Tuning a nanobody against human elongation factor 1-gamma

The target is the C-terminal domain of human elongation factor 1-gamma: AKDPFAHLPKSTFVLDEFKRKYSNEDTLSVALPYFWEHFDKDGWSLWYSEYRFPEELTQTFMSCNLITGMFQRLDKLRKNAFASVILFGTNNSSSISGVWVFRGQELAFPLSPDWQVDYESYTWRKLDPGSEETQTLVREYFSWEGAFQHVGKAFNQGKIFK

The starting binder is a 121-residue nanobody: EVQLVESGGGVVQPGGSLRLSCAASGFIVSKNAMYWYRQAAGIERELIASIYTLGTTEYVDSVKGRFTISRDNSENTMYLQMNSLRAEDTGLYYCAARVEIGNKDERMMYWGQGTLVTVSS

Predicted starting complex, target first:
Amino acid sequence: AKDPFAHLPKSTFVLDEFKRKYSNEDTLSVALPYFWEHFDKDGWSLWYSEYRFPEELTQTFMSCNLITGMFQRLDKLRKNAFASVILFGTNNSSSISGVWVFRGQELAFPLSPDWQVDYESYTWRKLDPGSEETQTLVREYFSWEGAFQHVGKAFNQGKIFK
Amino acid sequence: EVQLVESGGGVVQPGGSLRLSCAASGFIVSKNAMYWYRQAAGIERELIASIYTLGTTEYVDSVKGRFTISRDNSENTMYLQMNSLRAEDTGLYYCAARVEIGNKDERMMYWGQGTLVTVSS
Repeated sequence: AKDPFAHLPKSTFVLDEFKRKYSNEDTLSVALPYFWEHFDKDGWSLWYSEYRFPEELTQTFMSCNLITGMFQRLDKLRKNAFASVILFGTNNSSSISGVWVFRGQELAFPLSPDWQVDYESYTWRKLDPGSEETQTLVREYFSWEGAFQHVGKAFNQGKIFK
Repeated sequence: EVQLVESGGGVVQPGGSLRLSCAASGFIVSKNAMYWYRQAAGIERELIASIYTLGTTEYVDSVKGRFTISRDNSENTMYLQMNSLRAEDTGLYYCAARVEIGNKDERMMYWGQGTLVTVSS
């Protein structure tokens, strides 16, 4: 289908407004407060992803290319998604994880043949927008500030899908 | 070019104090999250202190109350004041910064070369 989200009720959360604030304003003091004030938990969903094969992440430049390649293949999803994906660690001791925002309540990738590449190489866990865990994950992943205690490896490089 | 240069390491007796410095160039210290890590022999680097863009600080339990991270924007330098040092604090101390590259869509961690702290009786 050309627009797999056409059947969803209209949402009061305007992703492009969030993206504009994210790009042009301070993340912690402006963009994130805007995000939480306007986020529509019934029309959008939050997800935590982890790359399933960390043992294959032997060189950090190749791992960064993996993220970039995924984002490039998902160009048509940008209007209905936002994500922060981070490479942690060093050569031969790396991990990739991210926080994603999708239109609707289901994982977006299976909804279109245009988006099916690479997502099965990740695990996906739907997040509760009201939980302290989710608020910490969103703050850390969207601002790239924090200890990332759940990871256990040092931040290497982060990339935004928008 | 982003560079981080640590200094201030040395040999000190238990209970002593040291102040580490991290001189930064190529970015503004107050506009980026900055960190101190330490590495004991045979162990992966351990995050011990963080200072965030809004000035909030965080410490691991093992150094809380003994170490203080700070920054001086006029010198573009971050510091780690280490008091009541213990033998277990011996290691190579690295400063690190998460610095924006290009526009806001990418950020990389940059590291200094490390400064050695030895606590021995």

The site includes a target strand, N156 to I160, which pairs with the binder's CDR3 loop. Nearby target loops present the aromatic W144 and F155 and the acidic E145, with another patch running from Y22 to L28. Numbering is sequential along each chain and follows no antibody scheme.

All structures and binding effects here are computed predictions, and none has been measured. Each variant is compared with the parent sequence, meaning the best design so far.

Is the M108N variant worth pursuing for binding?

Result: No, it is predicted to bind worse. In CDR3, methionine only grazes the target's F155, N156 and Q157, while asparagine hydrogen-bonds to Q157. Elsewhere, binder E106 loses its packing against target K159, but other contacts form, so the cause is unclear.

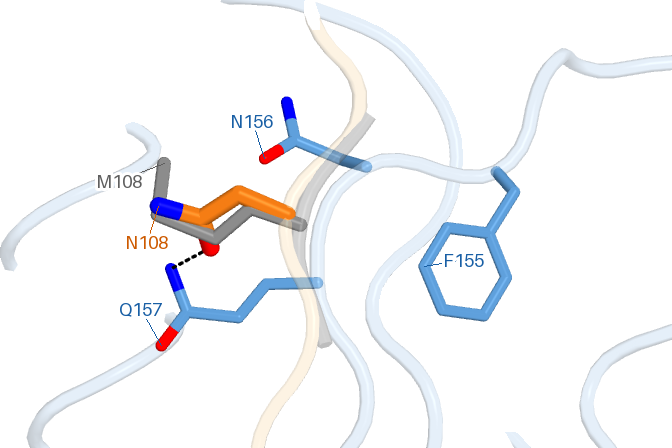
M108N beside target F155, N156 and Q157, with the old side chain gray, the new one orange and target residues blue. Dashes in these pictures mark polar contacts in a single prediction; the text counts only contacts that most of the models share.

Would combining Y52H, E58V and E106L hurt the binder's grip?

Result: Yes, the prediction is weaker binding. In the parent sequence, CDR2's Y52 rests against target E145 and G146, E58 brushes target A147, and CDR3's E106 forms a salt bridge with target K159. The variant cannot be placed reliably, so its contacts offer no explanation.

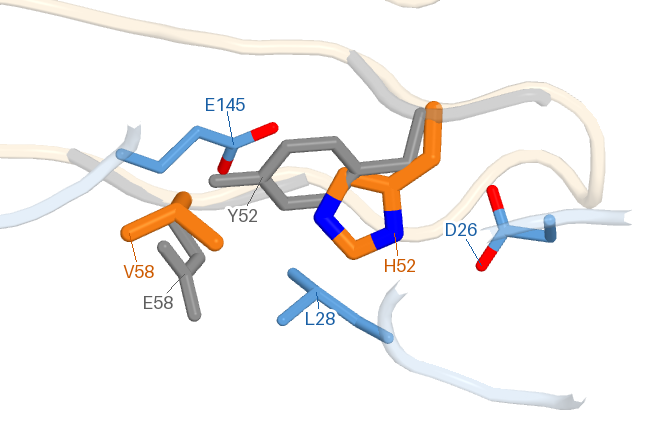
Y52H and E58V near target D26, L28 and E145, with the old binder overlaid on the new pose.

Would swapping the parent sequence for the R107K variant improve our hit?

Result: Yes, a predicted improvement, and R107K is carried forward. Both residues at this CDR3 position lie against target W144 and share a backbone hydrogen bond with target G158. Lysine also reaches target F155, and binder I101 meets target Q157, suggesting a closer fit.

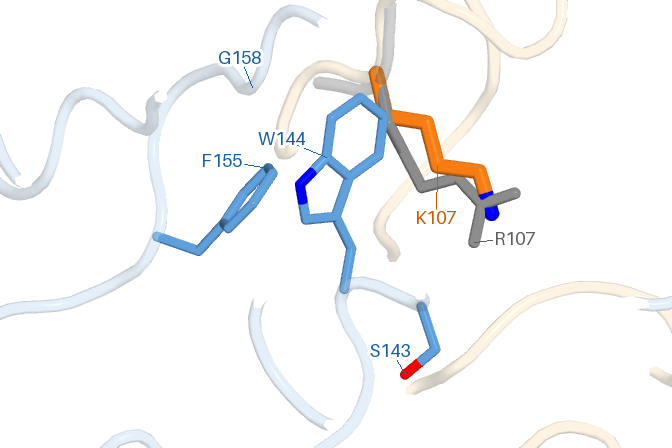
R107K with target S143, W144, F155 and G158.

After R98I, G102D and K107R, all in CDR3, does the binder hold the target more or less avidly?

Result: Far more avidly, by prediction, and this becomes the parent sequence. I98 gives up arginine's hydrogen bond to the target's W144 backbone but stays against W144 and F155, whose rings plausibly suit a nonpolar neighbor. Position 102 has no lasting contact either way, R107 loses touch with target F155, and binder Y35 gains a hydrogen bond to the target's G146 backbone. No single replacement can take the credit.

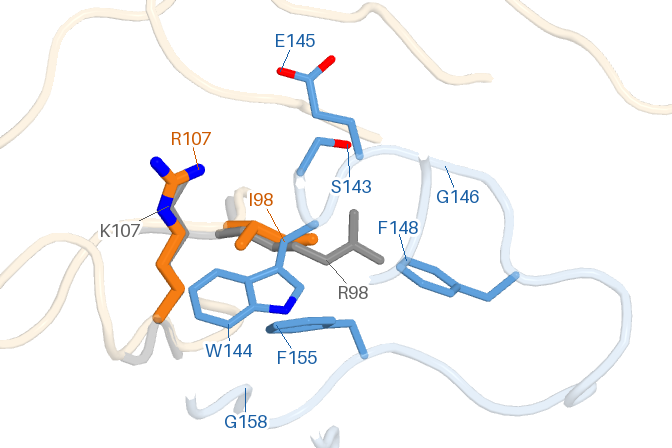
K107R and R98I among target residues including W144, G146 and F155.

Is the M109Q variant worth pursuing?

Result: No, its modelled binding is worse. Glutamine preserves this CDR3 position's backbone bond to target N156 and its contact with F155, but no longer nestles against N156. Binder D105 also loses packing against target K162. Nonpolar methionine may suit this surface better.

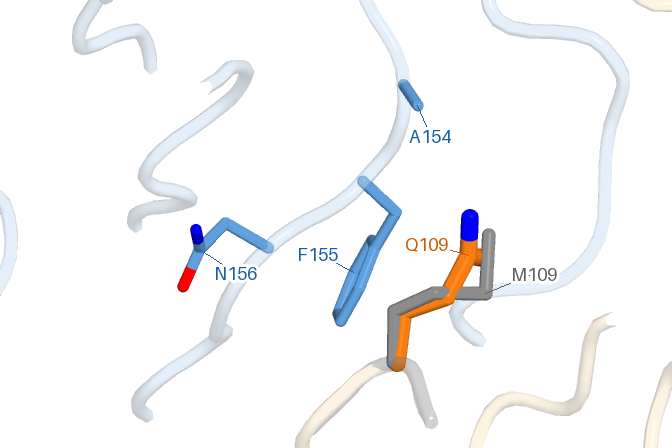
M109Q with target A154, F155 and N156.

Would the M108S variant loosen the binder's grip?

Result: No, binding is expected to hold steady, and the parent sequence stays. Serine trades methionine's glancing contacts for a hydrogen bond to the target's N156 backbone. As with asparagine, a new bond brings no gain, perhaps because it merely replaces one with water.

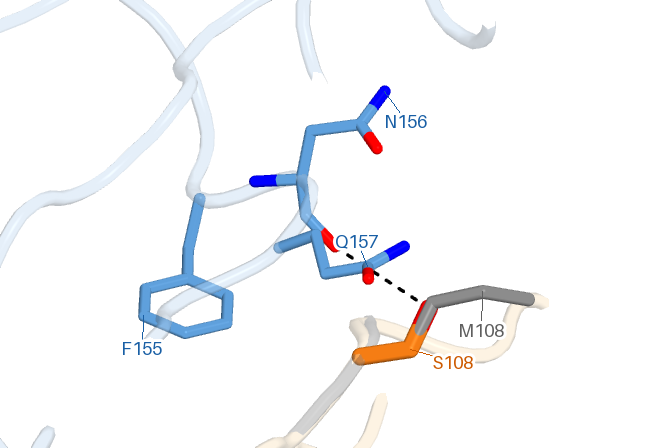
M108S with target F155, N156 and Q157.

Would switching to K104S, M108S and M109T improve our hit?

Result: No, a predicted setback. CDR3's K104 hydrogen-bonds to target T27 and the backbone of Y22 and E25, whereas S104 holds on to nothing. S108 and T109 both bond to the target backbone, but binder D105 loses its backbone bond to target I160, and binder I98 leaves target W144. Since M108S alone is neutral, suspicion falls on the other two replacements.

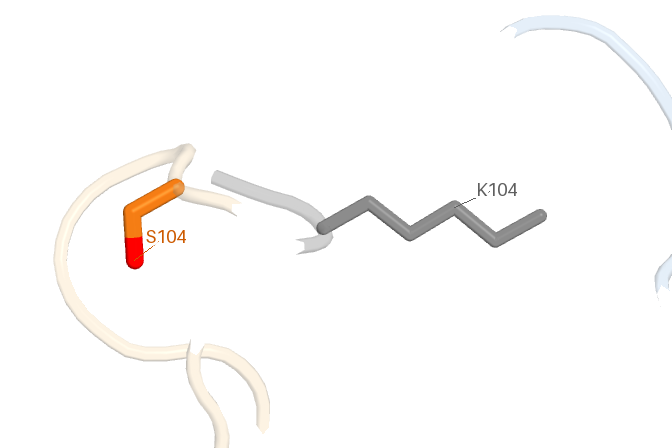
K104S, with the old binder overlaid on the new pose and no target residue near enough to draw.

After Y52D, does the nanobody bind more or less avidly?

Result: Slightly less avidly, the prediction suggests. Tyrosine covers target E145 and G146 and hydrogen-bonds to the A147 backbone. Aspartate touches target L28 and forms a salt bridge with R139, but sits close to E145, where repulsion may offset that gain.

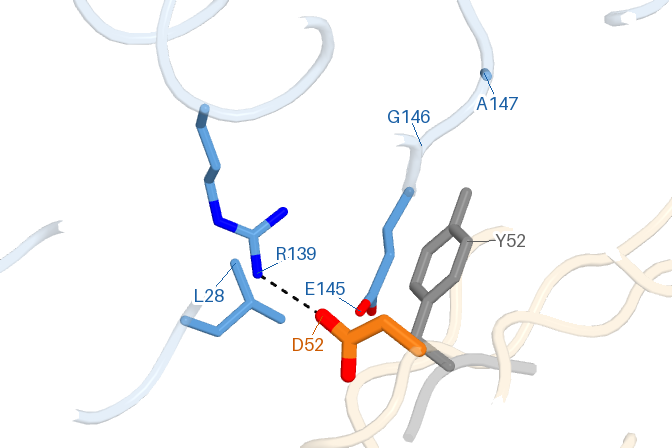
Y52D with target L28, R139, E145, G146 and A147.

Is the variant with Y52V, D105Q and R107V worth pursuing?

Result: Not for binding, which is predicted to be about the same, so the parent sequence stays. V52 keeps only the contact with target E145. Q105 loses the salt bridge to target K162 but retains backbone pairing with I160, while V107 leans on target W144, F155 and G158. New contacts from binder E58, E100 and N103 may help balance the losses.

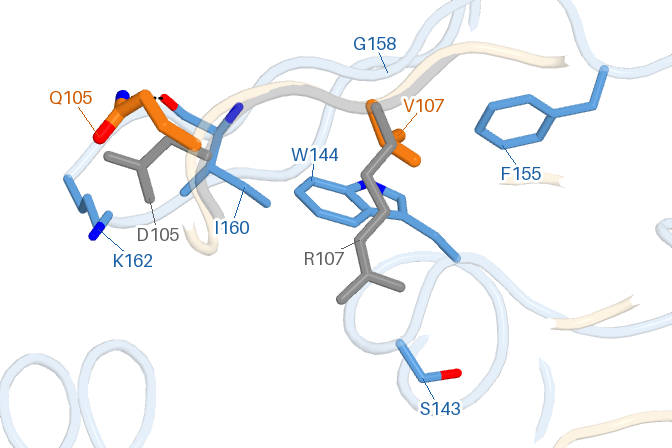
R107V and D105Q with target residues including W144, F155, I160 and K162.

Would the R107L variant hurt the binder's grip?

Result: Yes, it is expected to weaken binding. Leucine keeps the backbone bond to target G158 and touches both W144 and F155. However, binder I98 loses target W144, and binder D105 loses packing against target I160 and K162. Leucine may fit at its neighbors' expense.

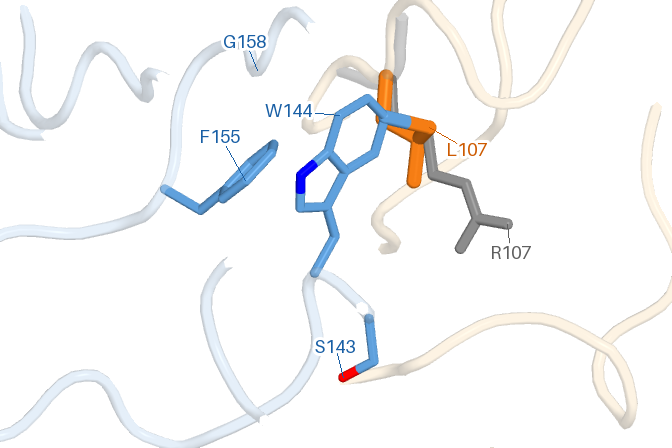
R107L with target S143, W144, F155 and G158.

Would making R107K in the current parent sequence improve our hit?

Result: Yes, computed binding improves, and the replacement is kept. Lysine meets target W144 and bonds to the G158 backbone just as arginine does, so the contacts do not explain the gain.

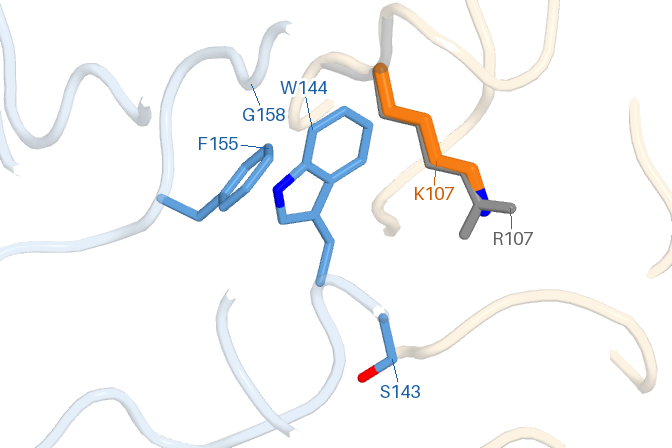
R107K beside target S143, W144, F155 and G158.

After Y52H, is the target bound more or less avidly?

Result: Less avidly, as modelled. Histidine hydrogen-bonds to target E145 but gives up G146 and A147. Binder Y35 also loses its bond to target G146, and binder I98 its contact with target W144. Tyrosine's longer reach may help seat this target loop.

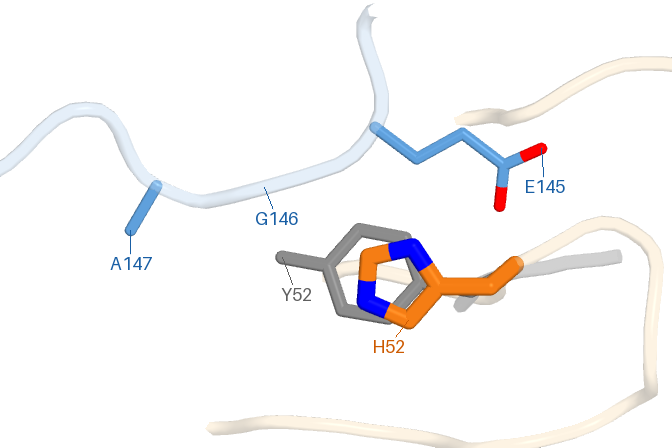
Y52H with target E145, G146 and A147.

Is the variant with N32S, D102G and K107R worth pursuing?

Result: Not for binding; the prediction is essentially unchanged, and the parent sequence stays. Position 32, in CDR1, and position 102 make no persistent target contact before or after, and R107 keeps lysine's contacts. Arginine alone fares worse than lysine, and the contacts do not show why this combination breaks even.

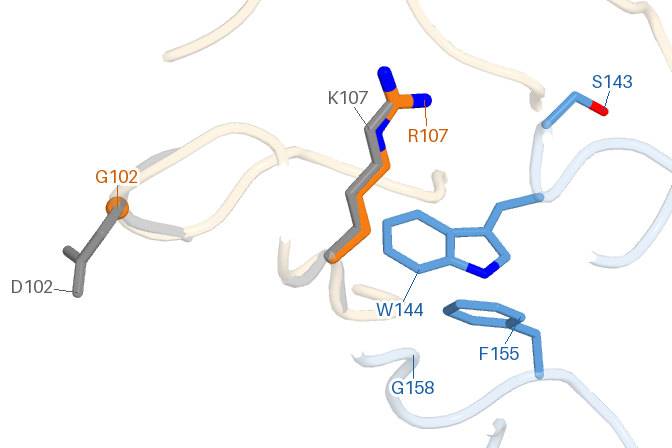
K107R and D102G with target S143, W144, F155 and G158.

Would the T53R variant weaken the binder's hold?

Result: Yes, slightly, according to the prediction. In CDR2, threonine fits against target E145 and hydrogen-bonds to it through both side chain and backbone. Arginine keeps the backbone bond and forms salt bridges with target D26 and E145, but binder L54 parts from target L28. A compact fit may matter more here than charge.

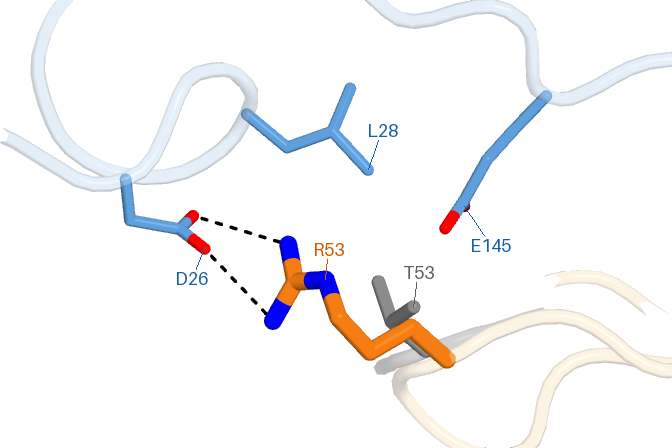
T53R with target D26, L28 and E145.

Would trading the parent sequence for the E106Q variant improve our hit?

Result: No, it is predicted to be a lateral change and is not kept. The salt bridge to target K159 becomes a hydrogen bond, suggesting that a neutral polar partner is enough.

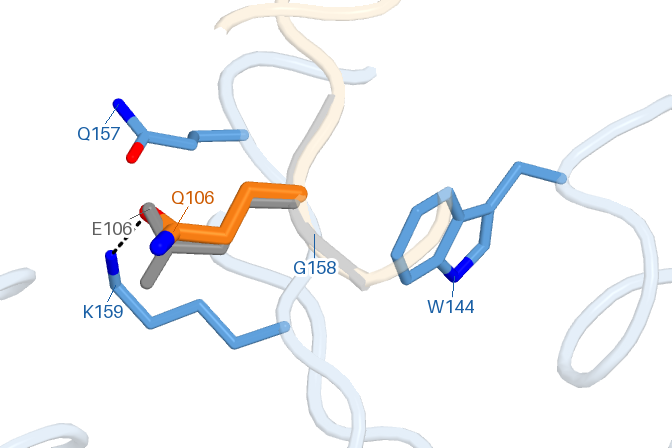
E106Q with target W144, Q157, G158 and K159.

After T53Y, does the binder engage the target more or less avidly?

Result: Less avidly, the computation indicates. Tyrosine touches and hydrogen-bonds to target D26, but keeps only the backbone bond to E145. As with arginine, losing threonine's close fit against E145 seems to outweigh the new contacts.

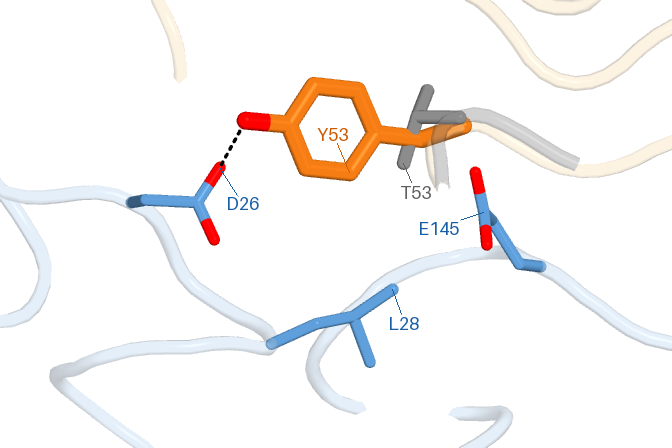
T53Y with target D26, L28 and E145.

The best design overall carries R98I, G102D and R107K, and is predicted to bind far better than the start, with a confidently modelled interface: EVQLVESGGGVVQPGGSLRLSCAASGFIVSKNAMYWYRQAAGIERELIASIYTLGTTEYVDSVKGRFTISRDNSENTMYLQMNSLRAEDTGLYYCAAIVEIDNKDEKMMYWGQGTLVTVSS

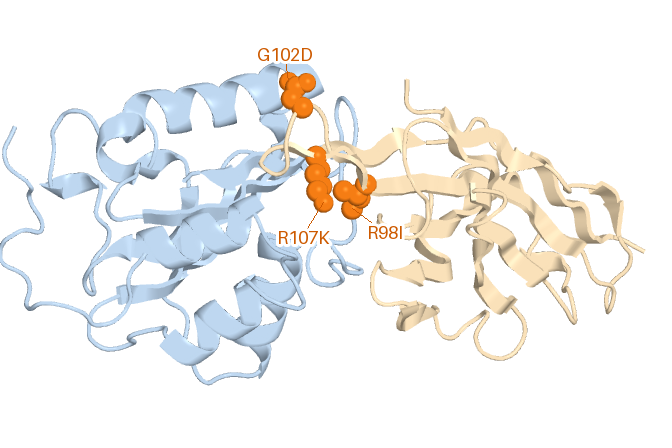
The final complex, with the target pale blue, the binder pale orange and side chains that differ from the start as orange spheres.

The predictions favor a CDR3 whose backbone at 105, 107 and 109 pairs with target I160, G158 and N156. Around target W144 and F155, they favor lysine at 107 over arginine or leucine, methionine at 109, and isoleucine at 98, though that replacement arrives only in combination. Binder K104 ties in the target's Y22 patch and D105 pairs with target K162, while position 106 accepts glutamate or glutamine. In CDR2, tyrosine at 52 and a compact threonine at 53 suit the target's E145 loop, with Y35 and framework residues Y37, L47 and W111 adding support.

The predictions argue against bulky residues at 53, histidine or aspartate at 52, asparagine at 108 and glutamine at 109. On this surface, a new hydrogen bond or salt bridge often fails to improve predicted binding when existing packing is lost along the way.